# Substitutions in a minibinder against a RelE/ParE family toxin

The target is a type II toxin-antitoxin system RelE/ParE family toxin from Myxococcia.

Target sequence: MTRYRILPPAKEELRNASRWYEEQREGLGHVLLDEFEERLGLALEQPQAGTIVGVTARGLPIRRHRLRRFARYSILMFVDEDGTPTVLAFSHSSRDPEHWKDRIR

Starting minibinder: MERFDRLAEEARELARRTSRAFNRGDRERGERLLEEFKRRAEEAAEAARELGPEGRAAARRLKNAQRYIALLANIDGTLDLDDDEFWESVLR

Predicted structure:
């Protein structure tokens, strides 16, 4: 019931990861999506959790939440000024650690 | 092929309506339409499986898209399922 945003590039990353795992094994993309939803829910219940990996232009902390079974993926998110949780990236550990920096202001 | 095409188009239209209901804030209607979409997408996936290896692959993509759509409907208040590129990637 909680309203929150997922930025378009993060949606694309989630979609691409889910499709890739589903191609590897039937059902595995579903498991990834289930874990994303579970991990995001935990992050919303514990807003101080996660490793701070940066700040927005307005100084809001950006926190990283690693998935458990898909440990190479992390949810990067912040709580916007209006109180809305915002997922800015669904990041694979092989990517440039700063690949998402252009998505924030 | 005709059965799959028809069912896939019906699922796509239901997804479009689902998106509009949630974006309008009508969550009760959105949830009803989402359930209808899920049923029609499953029927389309079953029809696709009858079409051989390429159909079985399309069924997997469709079921994966179904789960992705349900996740976004439950989490993201702005859901755009009118996106033709998205549907082409699912049904191609």
């Amino acid at each position: 019931m909680t309203r929150y945003r997922i930025l378009p590039p993060a949606k694309e990353e989630l979609r691409n990861a889910s499709r890739w795992y589903e191609e590897q094994r039937e059902g595995l993309g579903h498991v990834l999506l289930d874990e994303f939803e579970e991990r995001l829910g935990l992050a919303l219940e514990q807003p101080q959790a996660g490793t701070i990996v940066g700040v927005t232009a307005r100084g809001l902390p950006i926190r990283r939440h690693r998935l458990r079974r898909f440990a190479r993926y992390s949810i990067l998110m912040f709580v916007d000024e209006d109180g809305t949780p915002t997922v800015l990236a669904f990041s694979h550990s092989s990517r440039d650690p700063e690949h998402w920096k252009d998505r924030i202001r | 092929m005709e059965r799959f095409d028809r069912l896939a188009e019906e699922a796509r239209e239901l997804a479009r309506r689902t998106s509009r209901a949630f974006n309008r804030g009508d969550r009760e209607r959105g949830e009803r339409l989402l359930e209808e979409f899920k049923r029609r997408a499953e029927e389309a996936a079953e029809a696709a499986r009858e079409l051989g290896p390429e159909g079985r692959a399309a069924a997997r993509r469709l079921k994966n898209a179904q789960r992705y759509i349900a996740l976004l409907a439950n989490i993201d208040g702005t859901l755009d399922l009118d996106d033709d590129e998205f549907w082409e990637s699912v049904l191609r």

All structures and outcomes here are computed rather than measured, so every statement about binding is a prediction from a modeled interface.

## 1. Leu72→Gln and Thr78→Leu

Binder Leu72 rests against target Lys11, and binder Thr78 makes a backbone hydrogen bond to the same lysine. The mutant is predicted to destabilize the complex greatly and yields no reliable pose. Glutamine may be a poor cover for the lysine's hydrocarbon stem, but the two substitutions cannot be separated here.

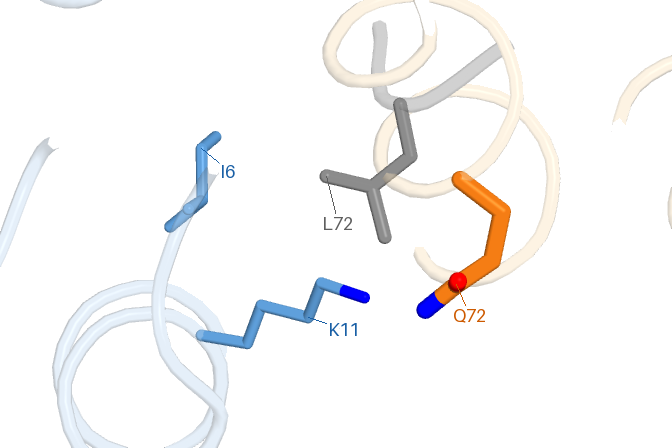
Leu72→Gln overlaid on the earlier pose near target Ile6 and Lys11, with the old side chain gray, the new one orange and target residues blue. Throughout, dashed lines are the polar contacts of just the one model drawn; some don't hold up in repeat predictions, and the text doesn't count them.

## 2. Arg27→Phe and Val90→Leu

Binder Arg27 lies against target Met1, while Val90 has no lasting target contact. Together the substitutions are predicted to destabilize the complex severely. No dependable pose emerges, and so few original contacts do little to explain the loss.

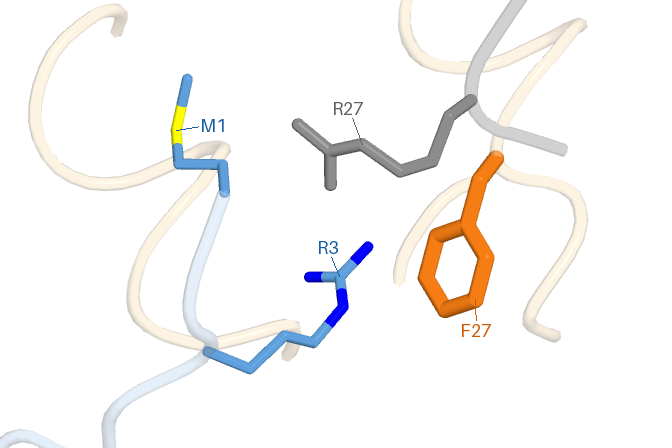
Arg27→Phe beside target Met1 and Arg3.

## 3. Lys63→Gln and Ile75→Val

Binder Lys63 has a backbone hydrogen bond to target His30, and Ile75 nestles among target Tyr4, Glu37 and Leu40. Strong destabilization is predicted, with no trustworthy placement of the binder. Valine is one carbon smaller and may underfill the site, though Gln63 could also be responsible.

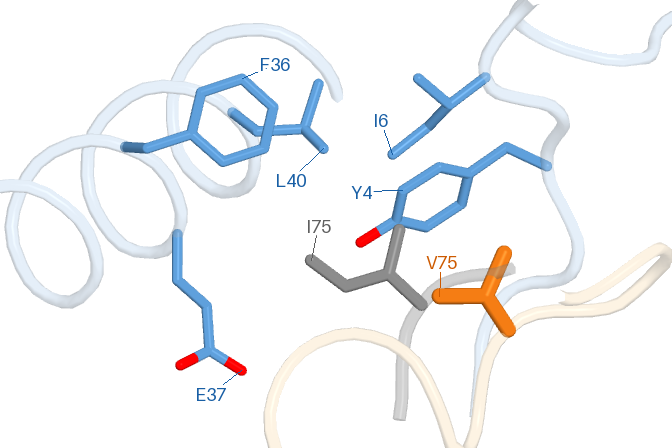
Ile75→Val overlaid on the earlier pose, with target Tyr4, Ile6, Phe36, Glu37 and Leu40.

## 4. Asp84→Arg

Binder Asp84, in helix 4, makes no regular contact with the target. Reversing its charge is predicted to destabilize the complex. Arg84 makes none either, while binder Asn64 gains contact with target Ser18 and Ile75 loses target Glu37. The effect is probably indirect, perhaps from added positive charge near the target's basic residues.

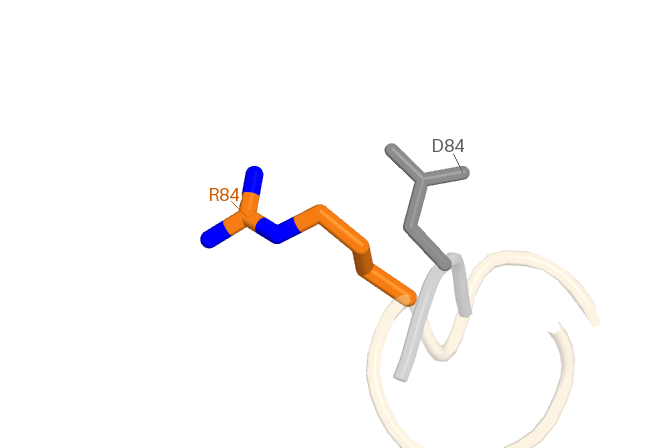
Asp84→Arg with the old binder overlaid on the new pose and no target residue close enough to draw.

## 5. Asp76→Pro and Thr78→Leu

Binder Asp76 forms a salt bridge with target Lys11, which Thr78 also engages through a backbone hydrogen bond. This mutant is predicted to leave stability about unchanged, so the starting sequence remains the working design.

The binder adopts a different pose. Pro76 only grazes target Tyr4 and Ile6, while Leu78 lies against target Lys11 and Leu14 and makes a backbone hydrogen bond to Arg15. These contacts may offset the lost salt bridge. Leu78's tolerance here also casts suspicion on Gln72 in mutant 1.

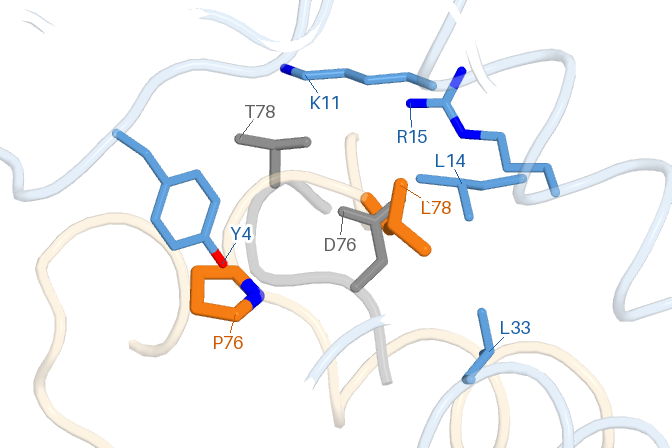
Thr78→Leu and Asp76→Pro near target Tyr4, Lys11, Leu14, Arg15 and Leu33, with the old binder overlaid on the new pose.

## 6. Tyr68→Leu

Binder Tyr68 hydrogen-bonds to the backbone of target Lys11 and packs against Leu14, Arg15 and Leu33. Leucine is predicted to destabilize the complex sharply, leaving no credible pose. It is hydrophobic but lacks both the broad ring and the hydroxyl, so it probably can neither fill the space nor make the bond.

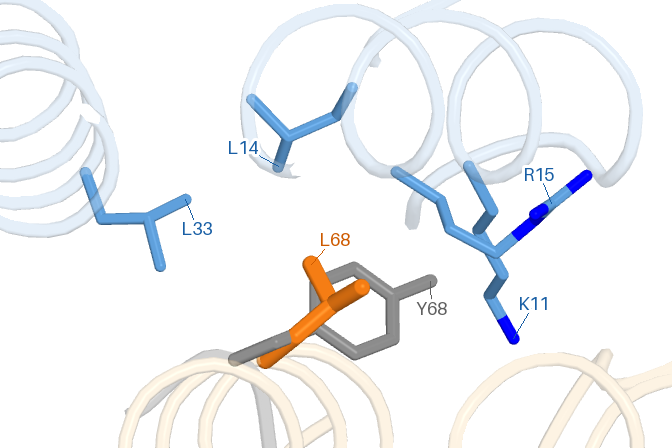
Tyr68→Leu among target Lys11, Leu14, Arg15 and Leu33.

## 7. Asp76→Phe

The aspartate's salt bridge with target Lys11 is now changed on its own. The prediction is a heavily destabilized complex, without a reliable pose. Phenylalanine removes the charge pairing and adds bulk, and unlike mutant 5 it has no second substitution that might compensate.

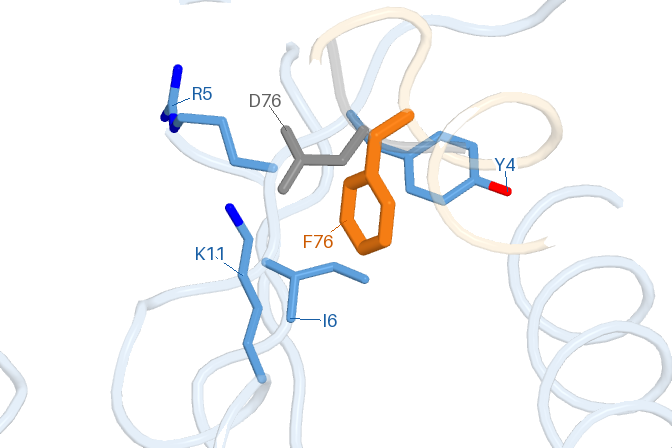
Asp76→Phe overlaid on the earlier pose, with target Tyr4, Arg5, Ile6 and Lys11.

## 8. Ile75→Glu

Binder Ile75 sits against target Tyr4, Glu37 and Leu40. Glutamate here is predicted to destabilize the complex greatly.

Glu75 lies along target Tyr4, Arg5 and Ile6, hydrogen-bonds to the Ile6 backbone and forms a salt bridge with Lys11, while binder Asp76 loses its own bridge to that lysine. The new polar bonds apparently cannot repay the lost hydrophobic contact with Leu40 and the displaced charge pair.

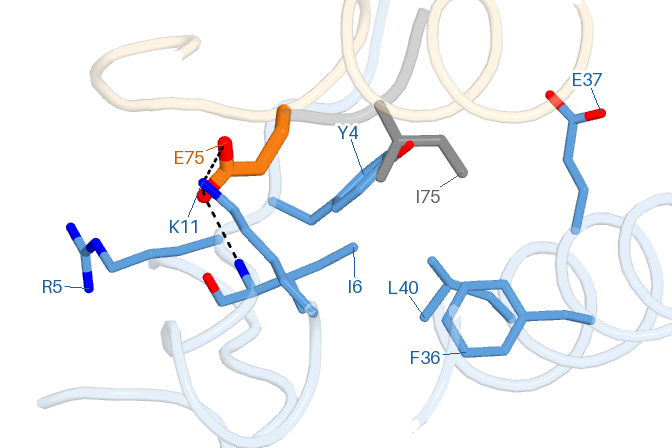
Ile75→Glu with target Tyr4, Arg5, Ile6, Lys11, Phe36, Glu37 and Leu40.

## 9. Arg67→His and Thr78→Tyr

Binder Arg67 packs against target His30 and Leu33 and forms salt bridges with Asp34 and Glu37. Thr78 has its backbone hydrogen bond to target Lys11. The pair is predicted to stabilize the complex, and this mutant becomes the working design.

His67 keeps the packing and trades the salt bridges for hydrogen bonds to target His30 and Asp34. Tyr78 retains the backbone bond, and binder Asn64 now also packs against target Ser18. A compact ring may fit better than a long, flexible arginine, although this mutant alone cannot assign the credit.

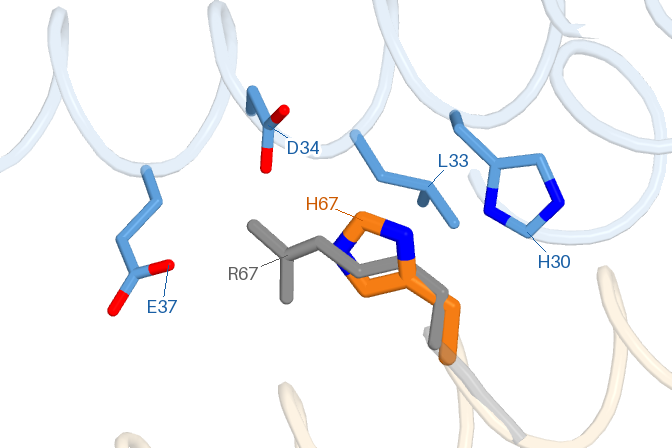
Arg67→His facing target His30, Leu33, Asp34 and Glu37.

## 10. Tyr68→Leu

In the new working design, binder Tyr68 still bonds to the target's Lys11 backbone and touches Leu14, Arg15 and Leu33. Leucine is again predicted to destabilize the complex severely, with no dependable pose. The same result in two backgrounds suggests that tyrosine is an anchor.

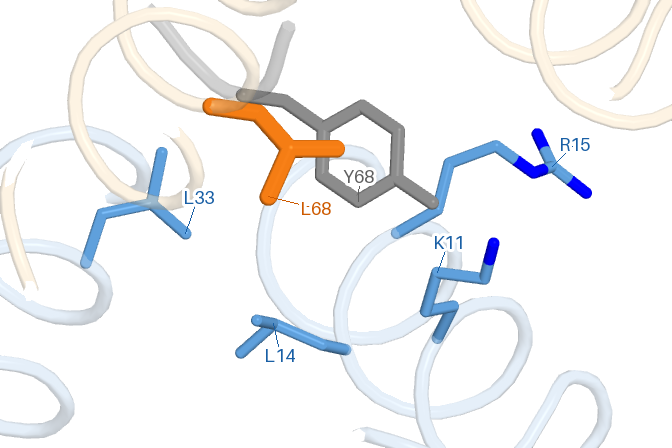
Tyr68→Leu with target Lys11, Leu14, Arg15 and Leu33.

## 11. Asn64→Ala and Asp83→Glu

Binder Asn64 hydrogen-bonds to the side chain and backbone of target Ser18 and packs against Ser18 and Glu22. Binder Asp83 pairs with target Arg15. Major destabilization is predicted, and no convincing pose is found. Alanine cannot make the amide's bonds, while the longer glutamate may misplace its charge, so either could be at fault.

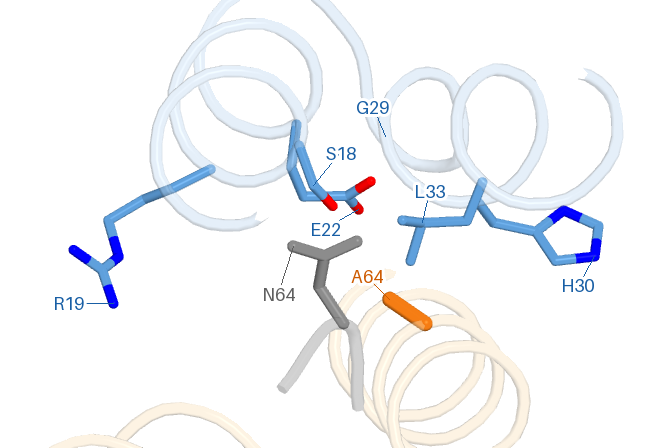
Asn64→Ala near target Ser18, Arg19, Glu22, Gly29, His30 and Leu33.

## 12. Ile75→Leu

Binder Ile75 touches target Tyr4, Glu37 and Leu40 and, in this background, shares a backbone-to-backbone hydrogen bond with Tyr4. Leucine is predicted to stabilize the complex and is carried forward into the working design.

Leu75 keeps that bond and packs against target Tyr4, Ile6 and Phe36. Binder Leu71 gives up Phe36, and Asn74 loses a hydrogen bond to target Glu37. Leucine has the same volume as isoleucine but branches farther from the backbone, which probably suits this hydrophobic pocket better.

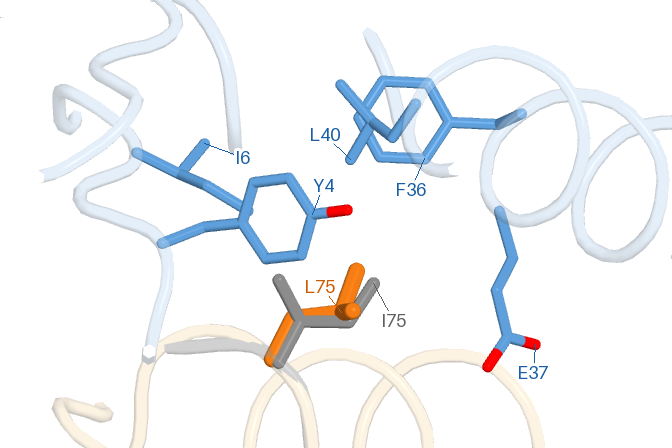
Ile75→Leu among target Tyr4, Ile6, Phe36, Glu37 and Leu40.

## 13. Asp76→Ser

Binder Asp76 now packs against target Ile6 and Lys11 as well as forming its salt bridge. With serine, the complex is predicted to be far less stable, and no reliable pose remains. Since both small serine and bulky phenylalanine fare badly, charge is the likely requirement. Proline was tolerated only alongside Leu78 in another pose.

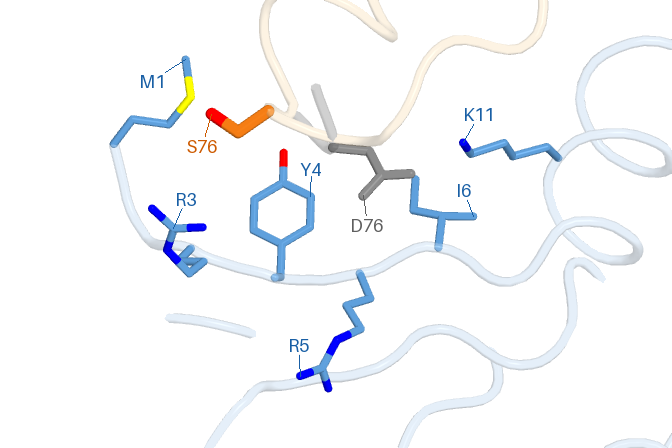
Asp76→Ser near target Met1, Arg3, Tyr4, Arg5, Ile6 and Lys11.

## 14. His67→Arg

Binder His67 hydrogen-bonds to target His30 and Asp34 and packs against His30 and Leu33. Restoring arginine is predicted to destabilize the complex.

The salt bridges to target Asp34 and Glu37 return, as do the two contacts lost in mutant 12, but binder Asp83 loses its bridge to target Arg15. This isolates histidine as the preferred residue in this background, perhaps because its short, directed hydrogen bonds seat the binder better.

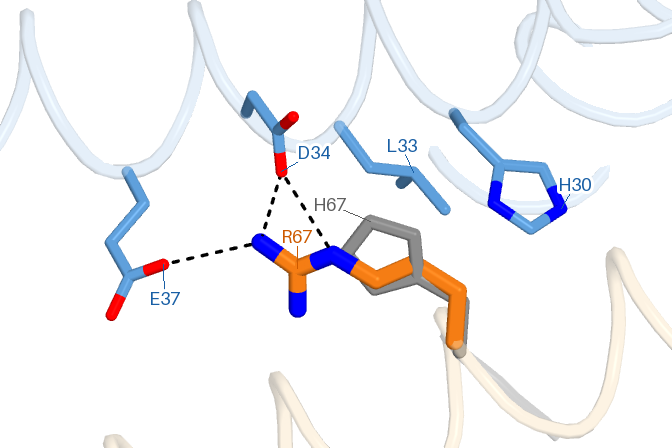
His67→Arg facing target His30, Leu33, Asp34 and Glu37.

## 15. Tyr78→Glu and Val90→Glu

Binder Tyr78 has a backbone hydrogen bond to target Lys11, and Val90 has no persistent target partner. The two glutamates are predicted to destabilize the complex greatly.

Glu78 keeps the backbone bond and Glu90 pairs with target Arg19, but binder Asp83 loses Arg15. Extra acids may repel one another in this already acidic tail and rearrange it, though neither substitution is isolated.

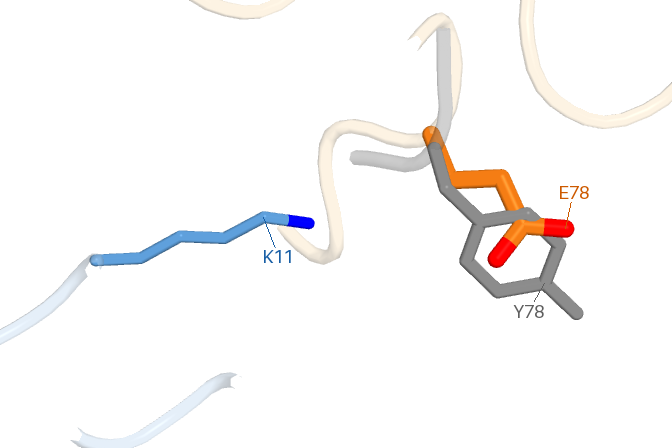
Tyr78→Glu beside target Lys11.

## 16. Ala70→Phe

Binder Ala70 lies in helix 3 without a regular target contact. A large destabilization is predicted for phenylalanine, and the pose becomes unreliable. Interface contacts do not explain this, but the ring may crowd the binder's own helices.

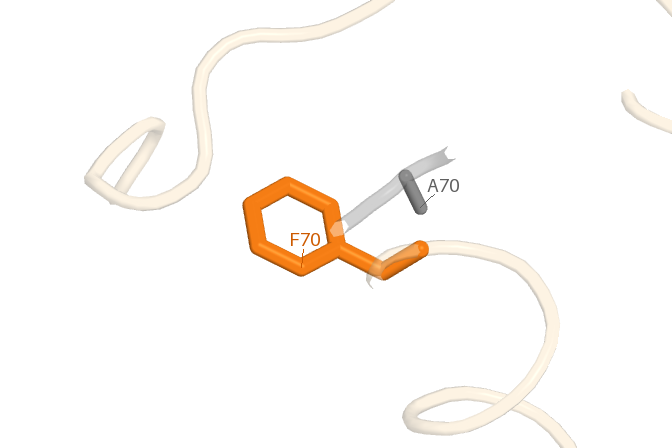
Ala70→Phe, with no target residue close enough to draw.

## 17. Arg49→Gln and Arg61→Tyr

Neither binder arginine, in helix 2 and helix 3 respectively, steadily touches the target. Replacing both is predicted to destabilize the complex severely, with no credible pose. The contacts offer no explanation, though effects on the fold or overall charge are possible.

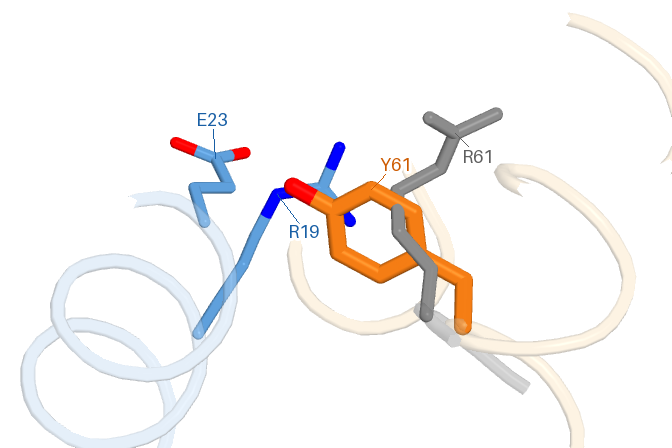
Arg61→Tyr overlaid on the earlier pose, near target Arg19 and Glu23.

## 18. Phe22→Leu and Leu75→Trp

Binder Phe22 has no lasting target contact, while Leu75 packs against target Tyr4, Ile6 and Phe36 and bonds to the Tyr4 backbone. This mutant is predicted to destabilize the complex.

Trp75 keeps the backbone bond, touches target Met1, Tyr4, Glu37 and Leu40, and hydrogen-bonds to Glu37. It leaves Ile6 and Phe36, and binder Asp83 loses target Arg15. Tryptophan may be too large to sit where leucine does, although Leu22, still without target contacts, could affect the fold.

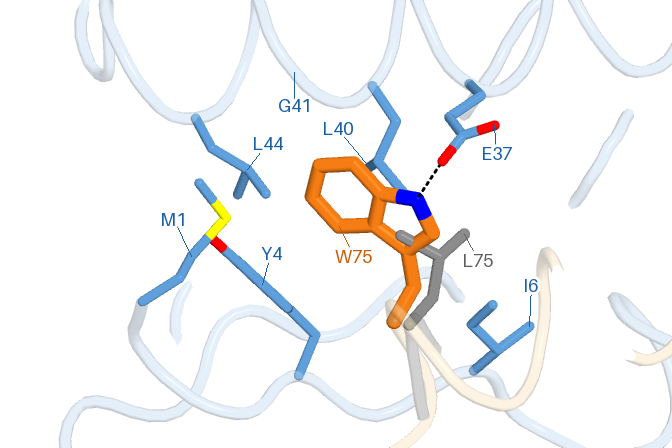
Leu75→Trp with target Met1, Tyr4, Ile6, Glu37, Leu40, Gly41 and Leu44.

## What this target wants from a binder

The best design is mutant 12, carrying Arg67→His, Ile75→Leu and Thr78→Tyr. It is predicted to form a far more stable complex than the start, with a confidently modeled interface.

Final sequence: MERFDRLAEEARELARRTSRAFNRGDRERGERLLEEFKRRAEEAAEAARELGPEGRAAARRLKNAQHYIALLANLDGYLDLDDDEFWESVLR

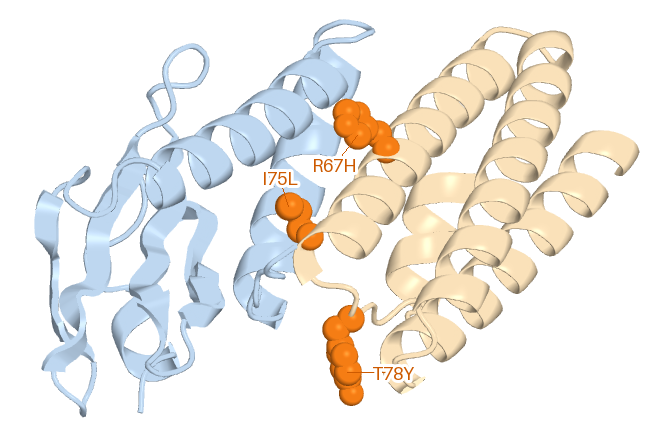
The final complex, with the target pale blue, the binder pale orange and side chains that differ from the start as orange spheres.

Binder helix 3 carries most of the interface. The predictions favor tyrosine at 68, reaching the target's Lys11 backbone while covering Leu14, Arg15 and Leu33. They favor leucine at 75 for the target's Tyr4, Ile6 and Phe36 pocket, aspartate at 76 for its Lys11, and histidine at 67 for its His30 and Asp34.

The evidence is less direct for binder Asn64 at target Ser18, Leu72 at Lys11 and Asp83 at Arg15, which changed only in pairs. Tyr78's own contribution is likewise unresolved.

The predictions argue against charge at binder position 75, a lone neutral replacement at 76, leucine at 68 and bulk at 70. New salt bridges can accompany a predicted loss of stability, especially when an existing one breaks, and residues that never touch the target are not automatically safe to change.